Designing a minibinder against a DUF4176 protein

The target was a DUF4176 domain-containing protein from Coriobacteriaceae.

Target sequence: MIECPEFLPLGSVVRLRGSQKTMMVIGRALVMTKDDGSKEYYDYSFCLYPEGLIGDAVVYSNHDCIDEVLFEGYRNDDDAKALAEIAEILPKVTVPRANPQPNEEW

Starting binder sequence: RLSDVPMTFAVPLVPDASGDYYTVIGRAGGELRILRVPRAEVEGDDEGEDAVERRLDRIEAVARRMFRRYLRRRARQ

Predicted structure:
Amino acid sequence: MIECPEFLPLGSVVRLRGSQKTMMVIGRALVMTKDDGSKEYYDYSFCLYPEGLIGDAVVYSNHDCIDEVLFEGYRNDDDAKALAEIAEILPKVTVPRANPQPNEEW
Amino acid sequence: RLSDVPMTFAVPLVPDASGDYYTVIGRAGGELRILRVPRAEVEGDDEGEDAVERRLDRIEAVARRMFRRYLRRRARQ
């Protein structure tokens, strides 16, 4: 069971704990399958801001790792519907929430 | 075939507004593909305690098959 955070909209710009780099939210409520077949849940995927998505430079992390919200992205009815669907499905998720280590090179 | 290359596969838990899943699959070296998995191809028996995990497995299976086809097509160029 995954507790639903107060998700930021896509396009939000944040700073993650332990990093000076700014990140932009490009995905929410994702399950990653690693090469060994194990699965982990993440609240967010980010790209670097203002660089954008360059190659495989995607950062996965969770809401409680956000240290500062620099810009809140666009919200509309489609966003509200997406968040409602996420909130409905998260209690049914049995995949463990990832616990990414803070800053090793960020 | 994908098992021969380090891969990251991320699946959103909810589909987009049109009902499709936009998945991300990539390999070491920076090549990413965004693959649209139609909801109709992964809909099935969504009842029971493991329904979400079964749907995720179906989405992943479809996306990996699409990615393998892409890689083979590219290798012929």
């Amino acid at each position: 069971m995954i507790e639903c955070p107060e998700f930021l909209p896509l396009g939000s710009v944040v700073r993650l704990r332990g990093s000076q780099k700014t990140m932009m939210v490009i995905g929410r409520a994702l399950v990653m399958t690693k090469d060994d077949g194990s699965k982990e849940y993440y609240d967010y995927s980010f790209c670097l801001y203002p660089e954008g998505l360059i190659g495989d430079a995607v950062v996965y992390s969770n809401h409680d790792c956000i240290d500062e919200v620099l810009f809140e992205g666009y919200r509309n009815d489609d966003d509200a519907k997406a968040l409602a669907e996420i909130a409905e499905i998260l209690p049914k998720v049995t995949v463990p929430r990832a616990n990414p280590q803070p800053n090793e090179e960020w | 075939r994908l098992s021969d290359v380090p891969m990251t596969f991320a699946v959103p838990l909810v589909p987009d507004a049109s009902g499709d899943y936009y998945t991300v699959i990539g390999r070491a070296g920076g090549e990413l593909r965004i693959l649209r998995v139609p909801r109709a191809e992964v809909e099935g028996d969504d009842e029971g305690e493991d329904a979400v995990e079964r749907r995720l497995d179906r989405i992943e299976a479809v996306a990996r098959r699409m990615f393998r086809r892409y890689l083979r097509r590219r290798a012929r160029q």

All structures here were computer models, and every effect on binding was predicted from them rather than measured.

Round 1 made Asp57Ala in the starting binder, which served as the template, and the predicted effect was neutral. Asp57, on the binder's first helix, had formed a salt bridge with target Lys39, whereas alanine kept no lasting contact. The bridge seemed dispensable, perhaps because binder Glu60 also paired with that lysine. The template was left unchanged.

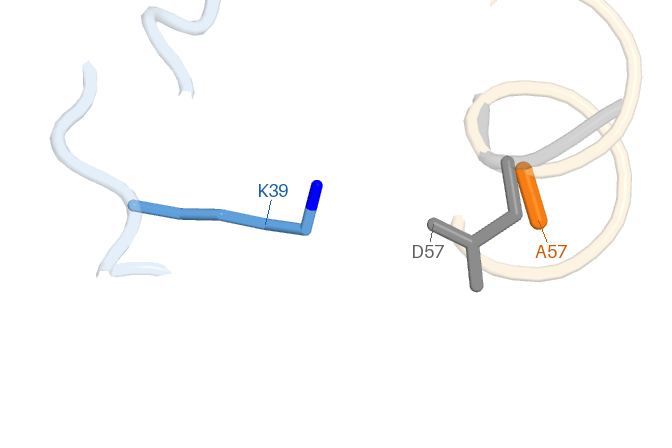
Asp57Ala beside target Lys39, with the old side chain in gray, the new one in orange and the target in blue. Dashes in these pictures mark polar contacts in a single prediction; some don't hold up in repeat predictions, and the text doesn't count them.

Round 2 tried Phe9Arg + Ala10Gly + Val14Glu + Leu32Phe, with a strongly negative predicted effect. In the template, Phe9 shared a backbone hydrogen bond with target Thr33, Ala10 lay against target Tyr60, Val14 against target Glu85 and Ile86, and Leu32 against target Asp56. The variant could not be placed reliably. A glutamate near target Glu85 may have been repelled, and glycine may have loosened the first strand, but neither was tested alone.

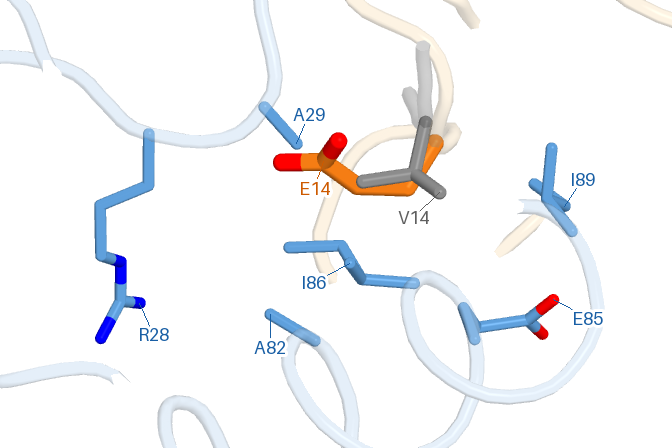
Val14Glu among target residues including Glu85, Ile86 and Ile89.

For Thr8Ile + Pro12Phe + Pro15Asn + Gly29Asn in round 3, the predicted effect was strongly negative. Binder Thr8 had rested on target Met32, while Pro12 only grazed target Ala29 and Leu30, Pro15 grazed target Glu85, and Gly29 had no regular partner. No trustworthy binding mode emerged. Such light contacts explained little, although removing two prolines could have relaxed the local backbone.

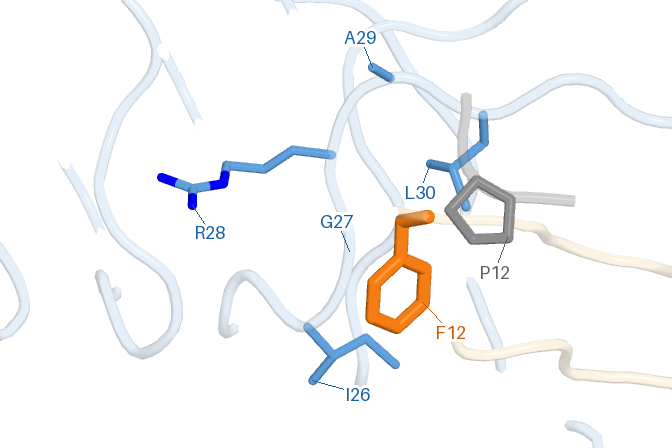
Pro12Phe near target Arg28, Ala29 and Leu30.

Round 4 tested Leu32Ile, and its predicted effect was neutral. On the binder's third strand, isoleucine leaned on target Asp56 just as leucine had. Moving the branch point of this hydrophobic side chain apparently mattered little, and leucine stayed.

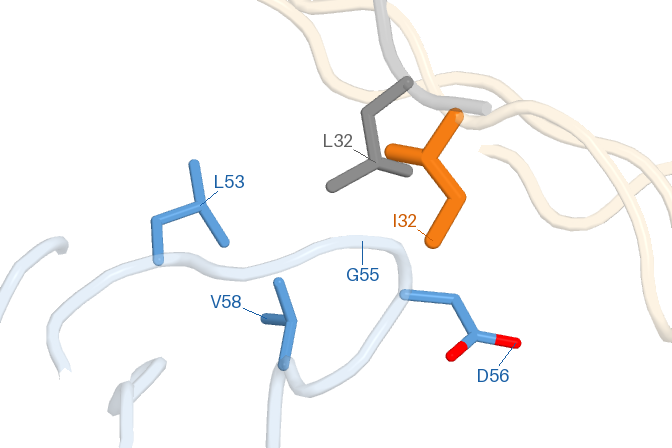
Leu32Ile facing target Leu53, Asp56 and Val58.

Val5Leu + Ala10Asn + Leu13Phe + Glu53Leu, in round 5, had a negative predicted effect. Binder Leu13, in the loop after the first strand, had hydrogen-bonded to the backbone of target Ala29 and nestled among target Ala29, Val31, Tyr41, Ile89 and Val93. Binder Ala10 had touched target Tyr60, Glu53 had hydrogen-bonded to target Thr94, and Val5 had no consistent contact. A rigid ring may have fitted the largely hydrophobic pocket poorly, but the variant's placement was uncertain and the other mutations could have contributed.

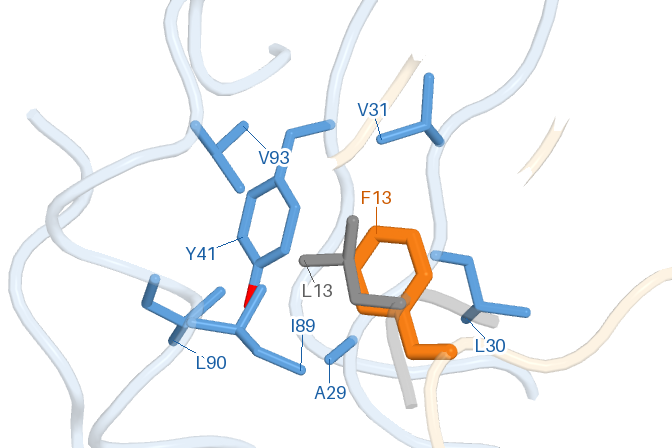
Leu13Phe among target Val31, Tyr41, Ile89 and Val93.

Round 6 combined Val5Ile + Leu13Met + Leu56His + Arg64Ala, and the predicted effect was sharply negative. Binder Leu13 and Leu56 had both pressed on target Val31, while Arg64 merely brushed target Thr33 and Val5 lacked a steady partner. The model found no dependable arrangement. Altering both leucines, one to a more polar histidine, plausibly disturbed their shared hydrophobic patch.

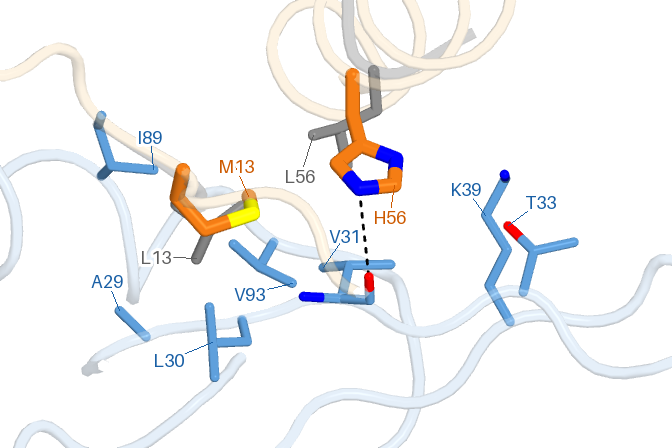
Leu13Met + Leu56His around target Val31, Lys39 and Ile89.

In round 7, Val11Arg gave a negative predicted effect. Binder Val11 had joined the first strand to target Val31 through a backbone hydrogen bond, and with arginine the complex was no longer well defined. Arginine can make the same bond, so the loss probably came from exchanging a compact, strand-favoring side chain for a long, charged one.

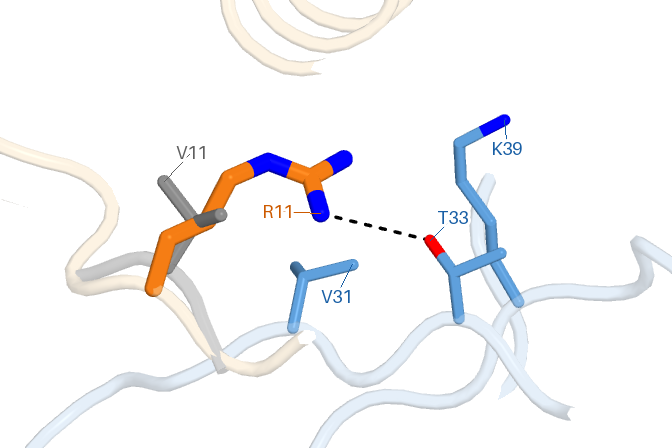
Val11Arg beside target Val31, Thr33 and Lys39.

Round 8 brought Leu13Pro + Val52Glu + Leu56Phe + Arg64Lys, whose predicted effect was strongly negative. On the template's helix, Val52 contacted target Ile89 and Lys92, Leu56 covered target Val31, and Arg64 skimmed target Thr33. The variant had no reliable placement. Proline lacks an amide hydrogen and restricts the backbone, so it may have disrupted the pairing of binder position 13 with target Ala29 while also leaving the pocket underfilled. Its share of the loss could not be separated.

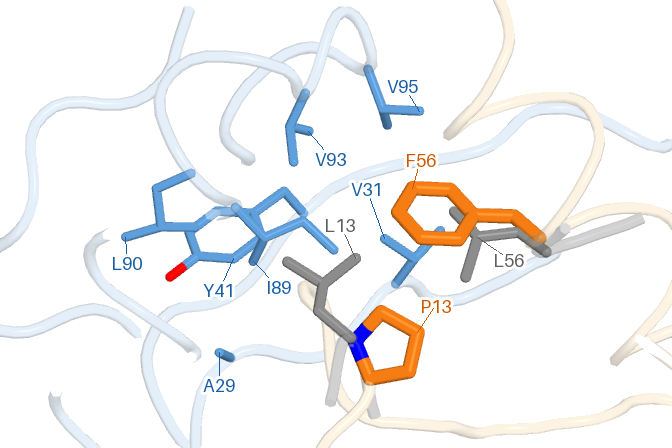
Leu13Pro + Leu56Phe laid onto the template's pose, near target Ala29, Val31 and Tyr41.

Round 9 examined Val11Pro, and the predicted effect was strongly negative. The template's backbone hydrogen bond to target Val31 gave way to a complex that could not be modelled with confidence. Proline is poorly suited to regular strand pairing, which likely explained why it fared worse than arginine.

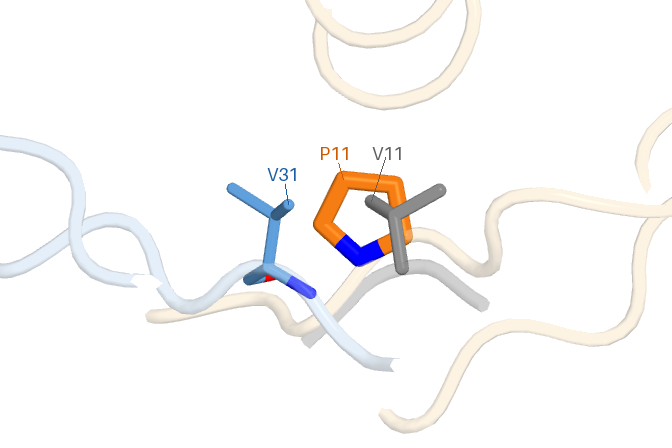
Val11Pro laid onto the template's pose, next to target Val31.

With Ala10Met + Val11Tyr + Leu13Trp + Leu56Met in round 10, the predicted effect was negative. The original residues had engaged target Tyr60, Val31 and the pocket around Tyr41, but the new contacts could not be established. Three side chains grew considerably within a short stretch, so crowding was one possible cause. The starting binder remained the template.

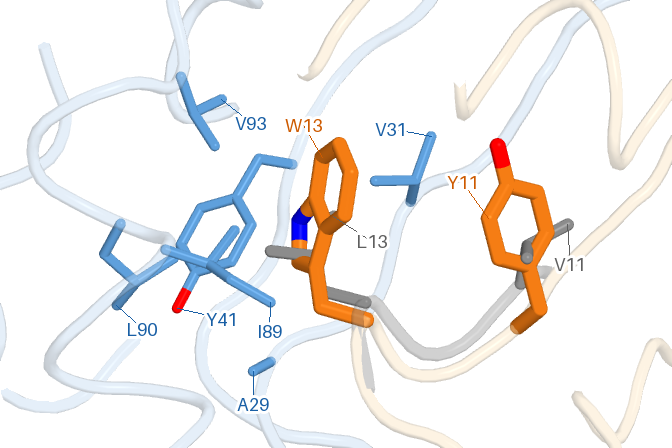
Leu13Trp + Val11Tyr near target Val31, Tyr41 and Ile89.

Round 11 tried Leu32Met, with a strongly positive predicted effect. Methionine kept the contact with target Asp56 and also reached target Leu53. Binder Arg27, on the second strand, now lay against target Asp56 and hydrogen-bonded to its backbone, while binder Leu13 lost its contact with target Val31. Unlike leucine and isoleucine, methionine is unbranched, which may have let this edge of the binder settle against the target loop. This variant became the template.

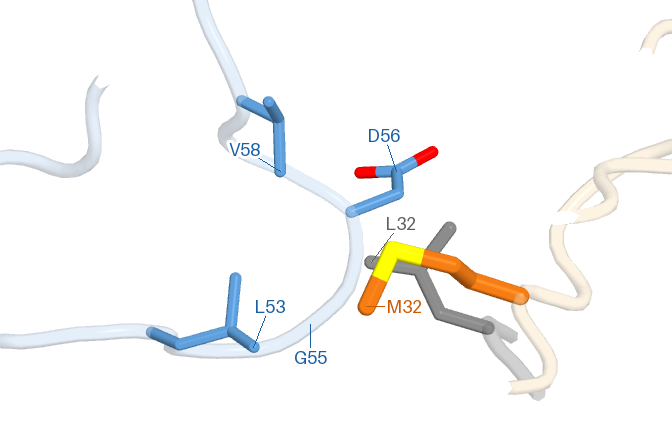
Leu32Met facing target Leu53, Asp56 and Val58.

Round 12 combined Pro12Gln + Gly29Leu + Glu53Leu + Arg55Leu, and the predicted effect was positive. Binder Gln12 rested on target Leu30, which proline had only grazed, and binder Leu53 traded the hydrogen bond to target Thr94 for contact with target Lys39. Neither Leu29 nor Leu55 of the binder held a lasting contact, though Arg55 had brushed target Ile89. Elsewhere, binder Pro6 reached target Asp35, Thr8 reached target Lys34 and Asp35, and Leu13 drew away from target Val93. No single mutation could be credited, and all four entered the template.

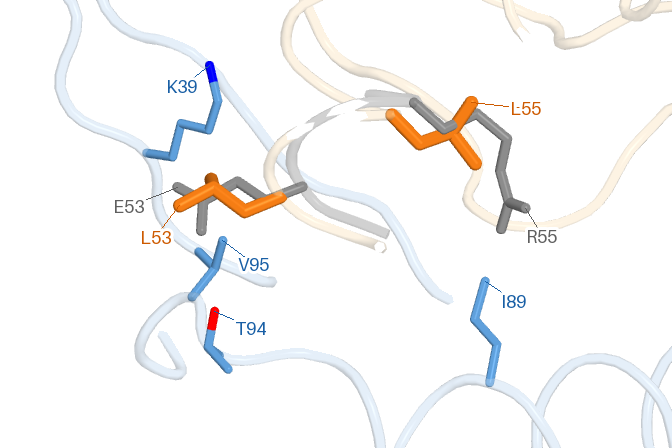
Glu53Leu + Arg55Leu near target Lys39, Ile89 and Thr94.

For Leu13Tyr in round 13, the predicted effect was strongly negative. Tyrosine preserved the backbone bond to target Ala29 and the contacts with target Val31 and Ile89. It gained target Val93 but no longer packed against target Ala29 or Tyr41. This single mutation suggested that the pocket suited leucine's shape better than a long, flat ring with a polar tip.

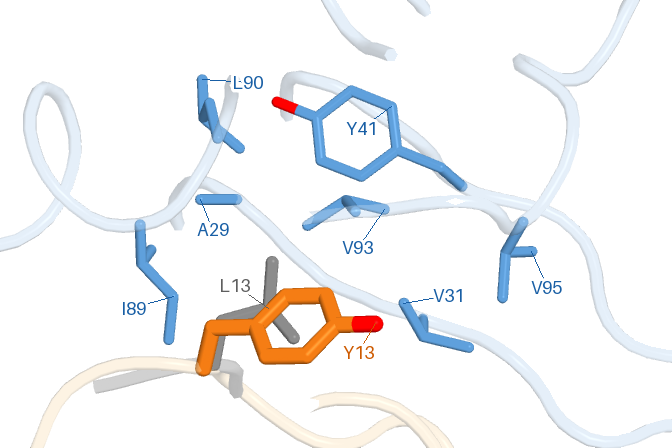
Leu13Tyr among target Ala29, Val31, Tyr41 and Ile89.

Round 14 made Met32Ala in the binder, and the predicted effect was neutral. Alanine still touched target Asp56 but fell short of target Leu53. Reaching that leucine was therefore unlikely to explain the gain in round 11, and the removal of a branched side chain fitted the results better. Methionine stayed in the template.

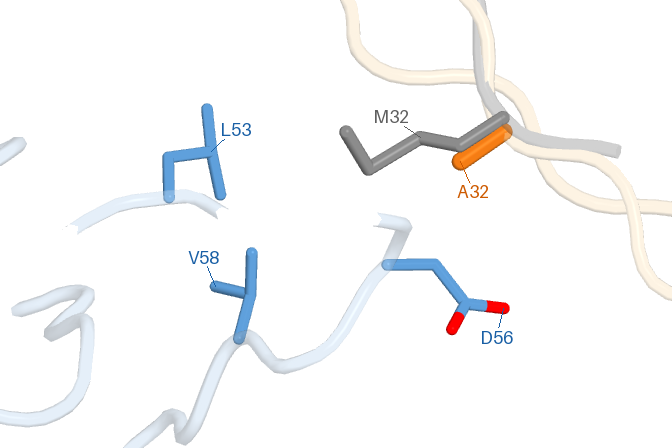
Met32Ala facing target Leu53, Asp56 and Val58.

Gln12Pro, a reversion tested in round 15, was neutral in its predicted effect. Proline again only grazed target Ala29 and Leu30, and binder Leu13 shifted from target Val31 to Val93. Glutamine's contact with target Leu30 thus appeared unnecessary for the gain in round 12, although the template kept it.

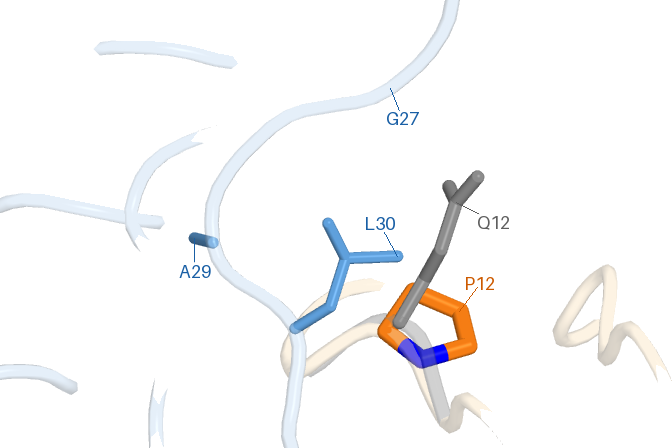
Gln12Pro near target Gly27, Ala29 and Leu30.

In round 16, binder Leu53Ala produced a neutral predicted effect. The contact with target Lys39 disappeared and nothing replaced it, so it too seemed dispensable. The gain in round 12 might have come from removing binder Glu53, or from the mutations at positions 29 and 55, but the contacts did not settle this. The template was unchanged.

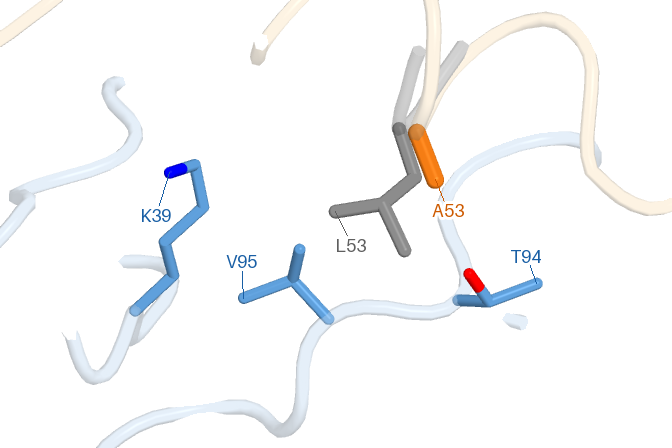
Leu53Ala near target Lys39, Thr94 and Val95.

Round 17 tested Val11Tyr, and the predicted effect was negative. Tyrosine kept the backbone bond to target Val31 and added packing against it. Binder Phe9, Leu13 and Leu56 also gained contacts with target Thr33, Val93 and Lys39, respectively. However, binder Ala10 left target Tyr60, Arg27 lost its hydrogen bond to target Asp56, and binder Met32 left target Leu53. The larger side chain may have tilted the binder, tightening one side of the interface at the other's expense.

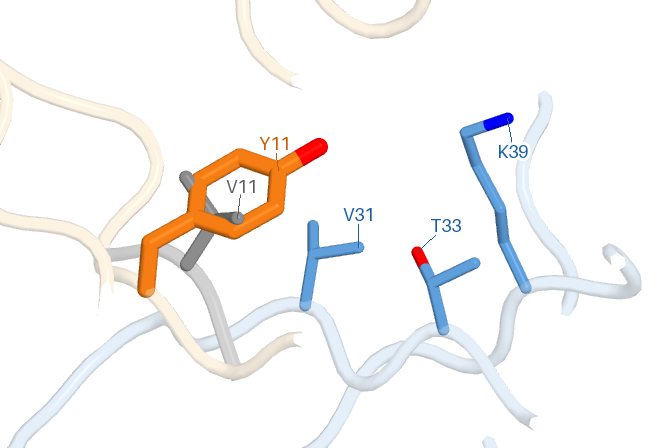
Val11Tyr beside target Val31, Thr33 and Lys39.

Ala10Arg + Arg27Lys + Glu31Arg + Leu56Val, in round 18, had a strongly negative predicted effect. Binder Arg10 touched target Met32 and Trp106 as well as Tyr60. Binder Lys27 stayed against target Asp56 but moved its hydrogen bond to the backbone of target Trp106, which it also leaned on. Binder Arg31 grazed target Asp56 where glutamate had made no steady contact, and Val56 kept target Val31 while adding Lys39. Binder Pro6 and Thr8 lost their hold around target Asp35, with Thr8 turning to target Trp106, and binder Leu53 reached target Val95. The rearrangement or the added positive charge may have been costly, but no mutation was isolated.

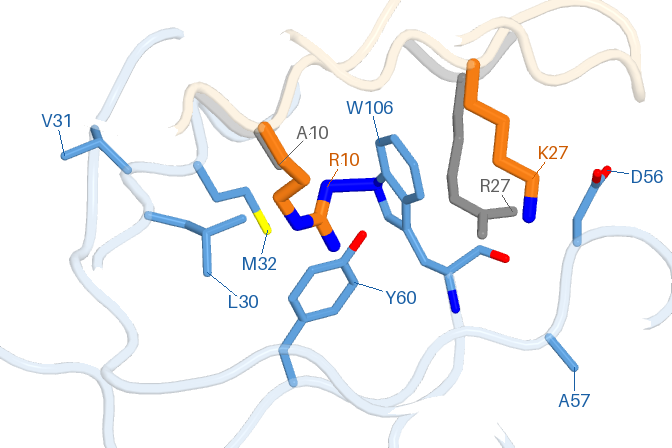
Ala10Arg + Arg27Lys among target Met32, Asp56, Tyr60 and Trp106.

The best design was the template from round 12, carrying Pro12Gln + Gly29Leu + Leu32Met + Glu53Leu + Arg55Leu. Relative to the start, the predicted effect was strongly positive, and the interface was modelled with confidence.

Final binder sequence: RLSDVPMTFAVQLVPDASGDYYTVIGRALGEMRILRVPRAEVEGDDEGEDAVLRLLDRIEAVARRMFRRYLRRRARQ

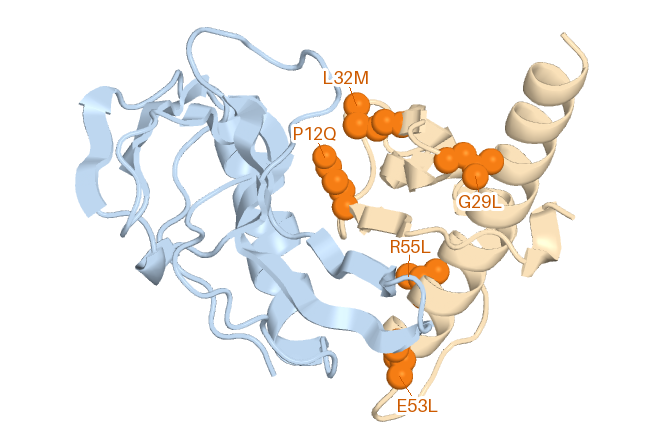
The whole final complex, with the target in pale blue, the binder in pale orange and the side chains that differ from the start as orange spheres.

The predictions favored a binder whose Phe9, Val11 and Leu13 paired backbone to backbone with target Thr33, Val31 and Ala29. Binder position 11 did best with compact, strand-forming valine, and position 13 with aliphatic leucine seated among target Ala29, Val31, Tyr41 and Ile89. Modest hydrophobic side chains at binder positions 10, 14, 52 and 56 surrounded this core, although they were only ever changed in groups. At binder position 32, the predictions favored an unbranched side chain, methionine or alanine, and in the best design Arg27 bonded to the backbone of target Asp56 nearby. Binder positions 12, 53 and 57 tolerated losing their contacts. The predictions argued against proline, arginine or tyrosine at position 11 and against an aromatic ring at position 13, and more tentatively against adding charge or bulk to the surrounding hydrophobic contacts.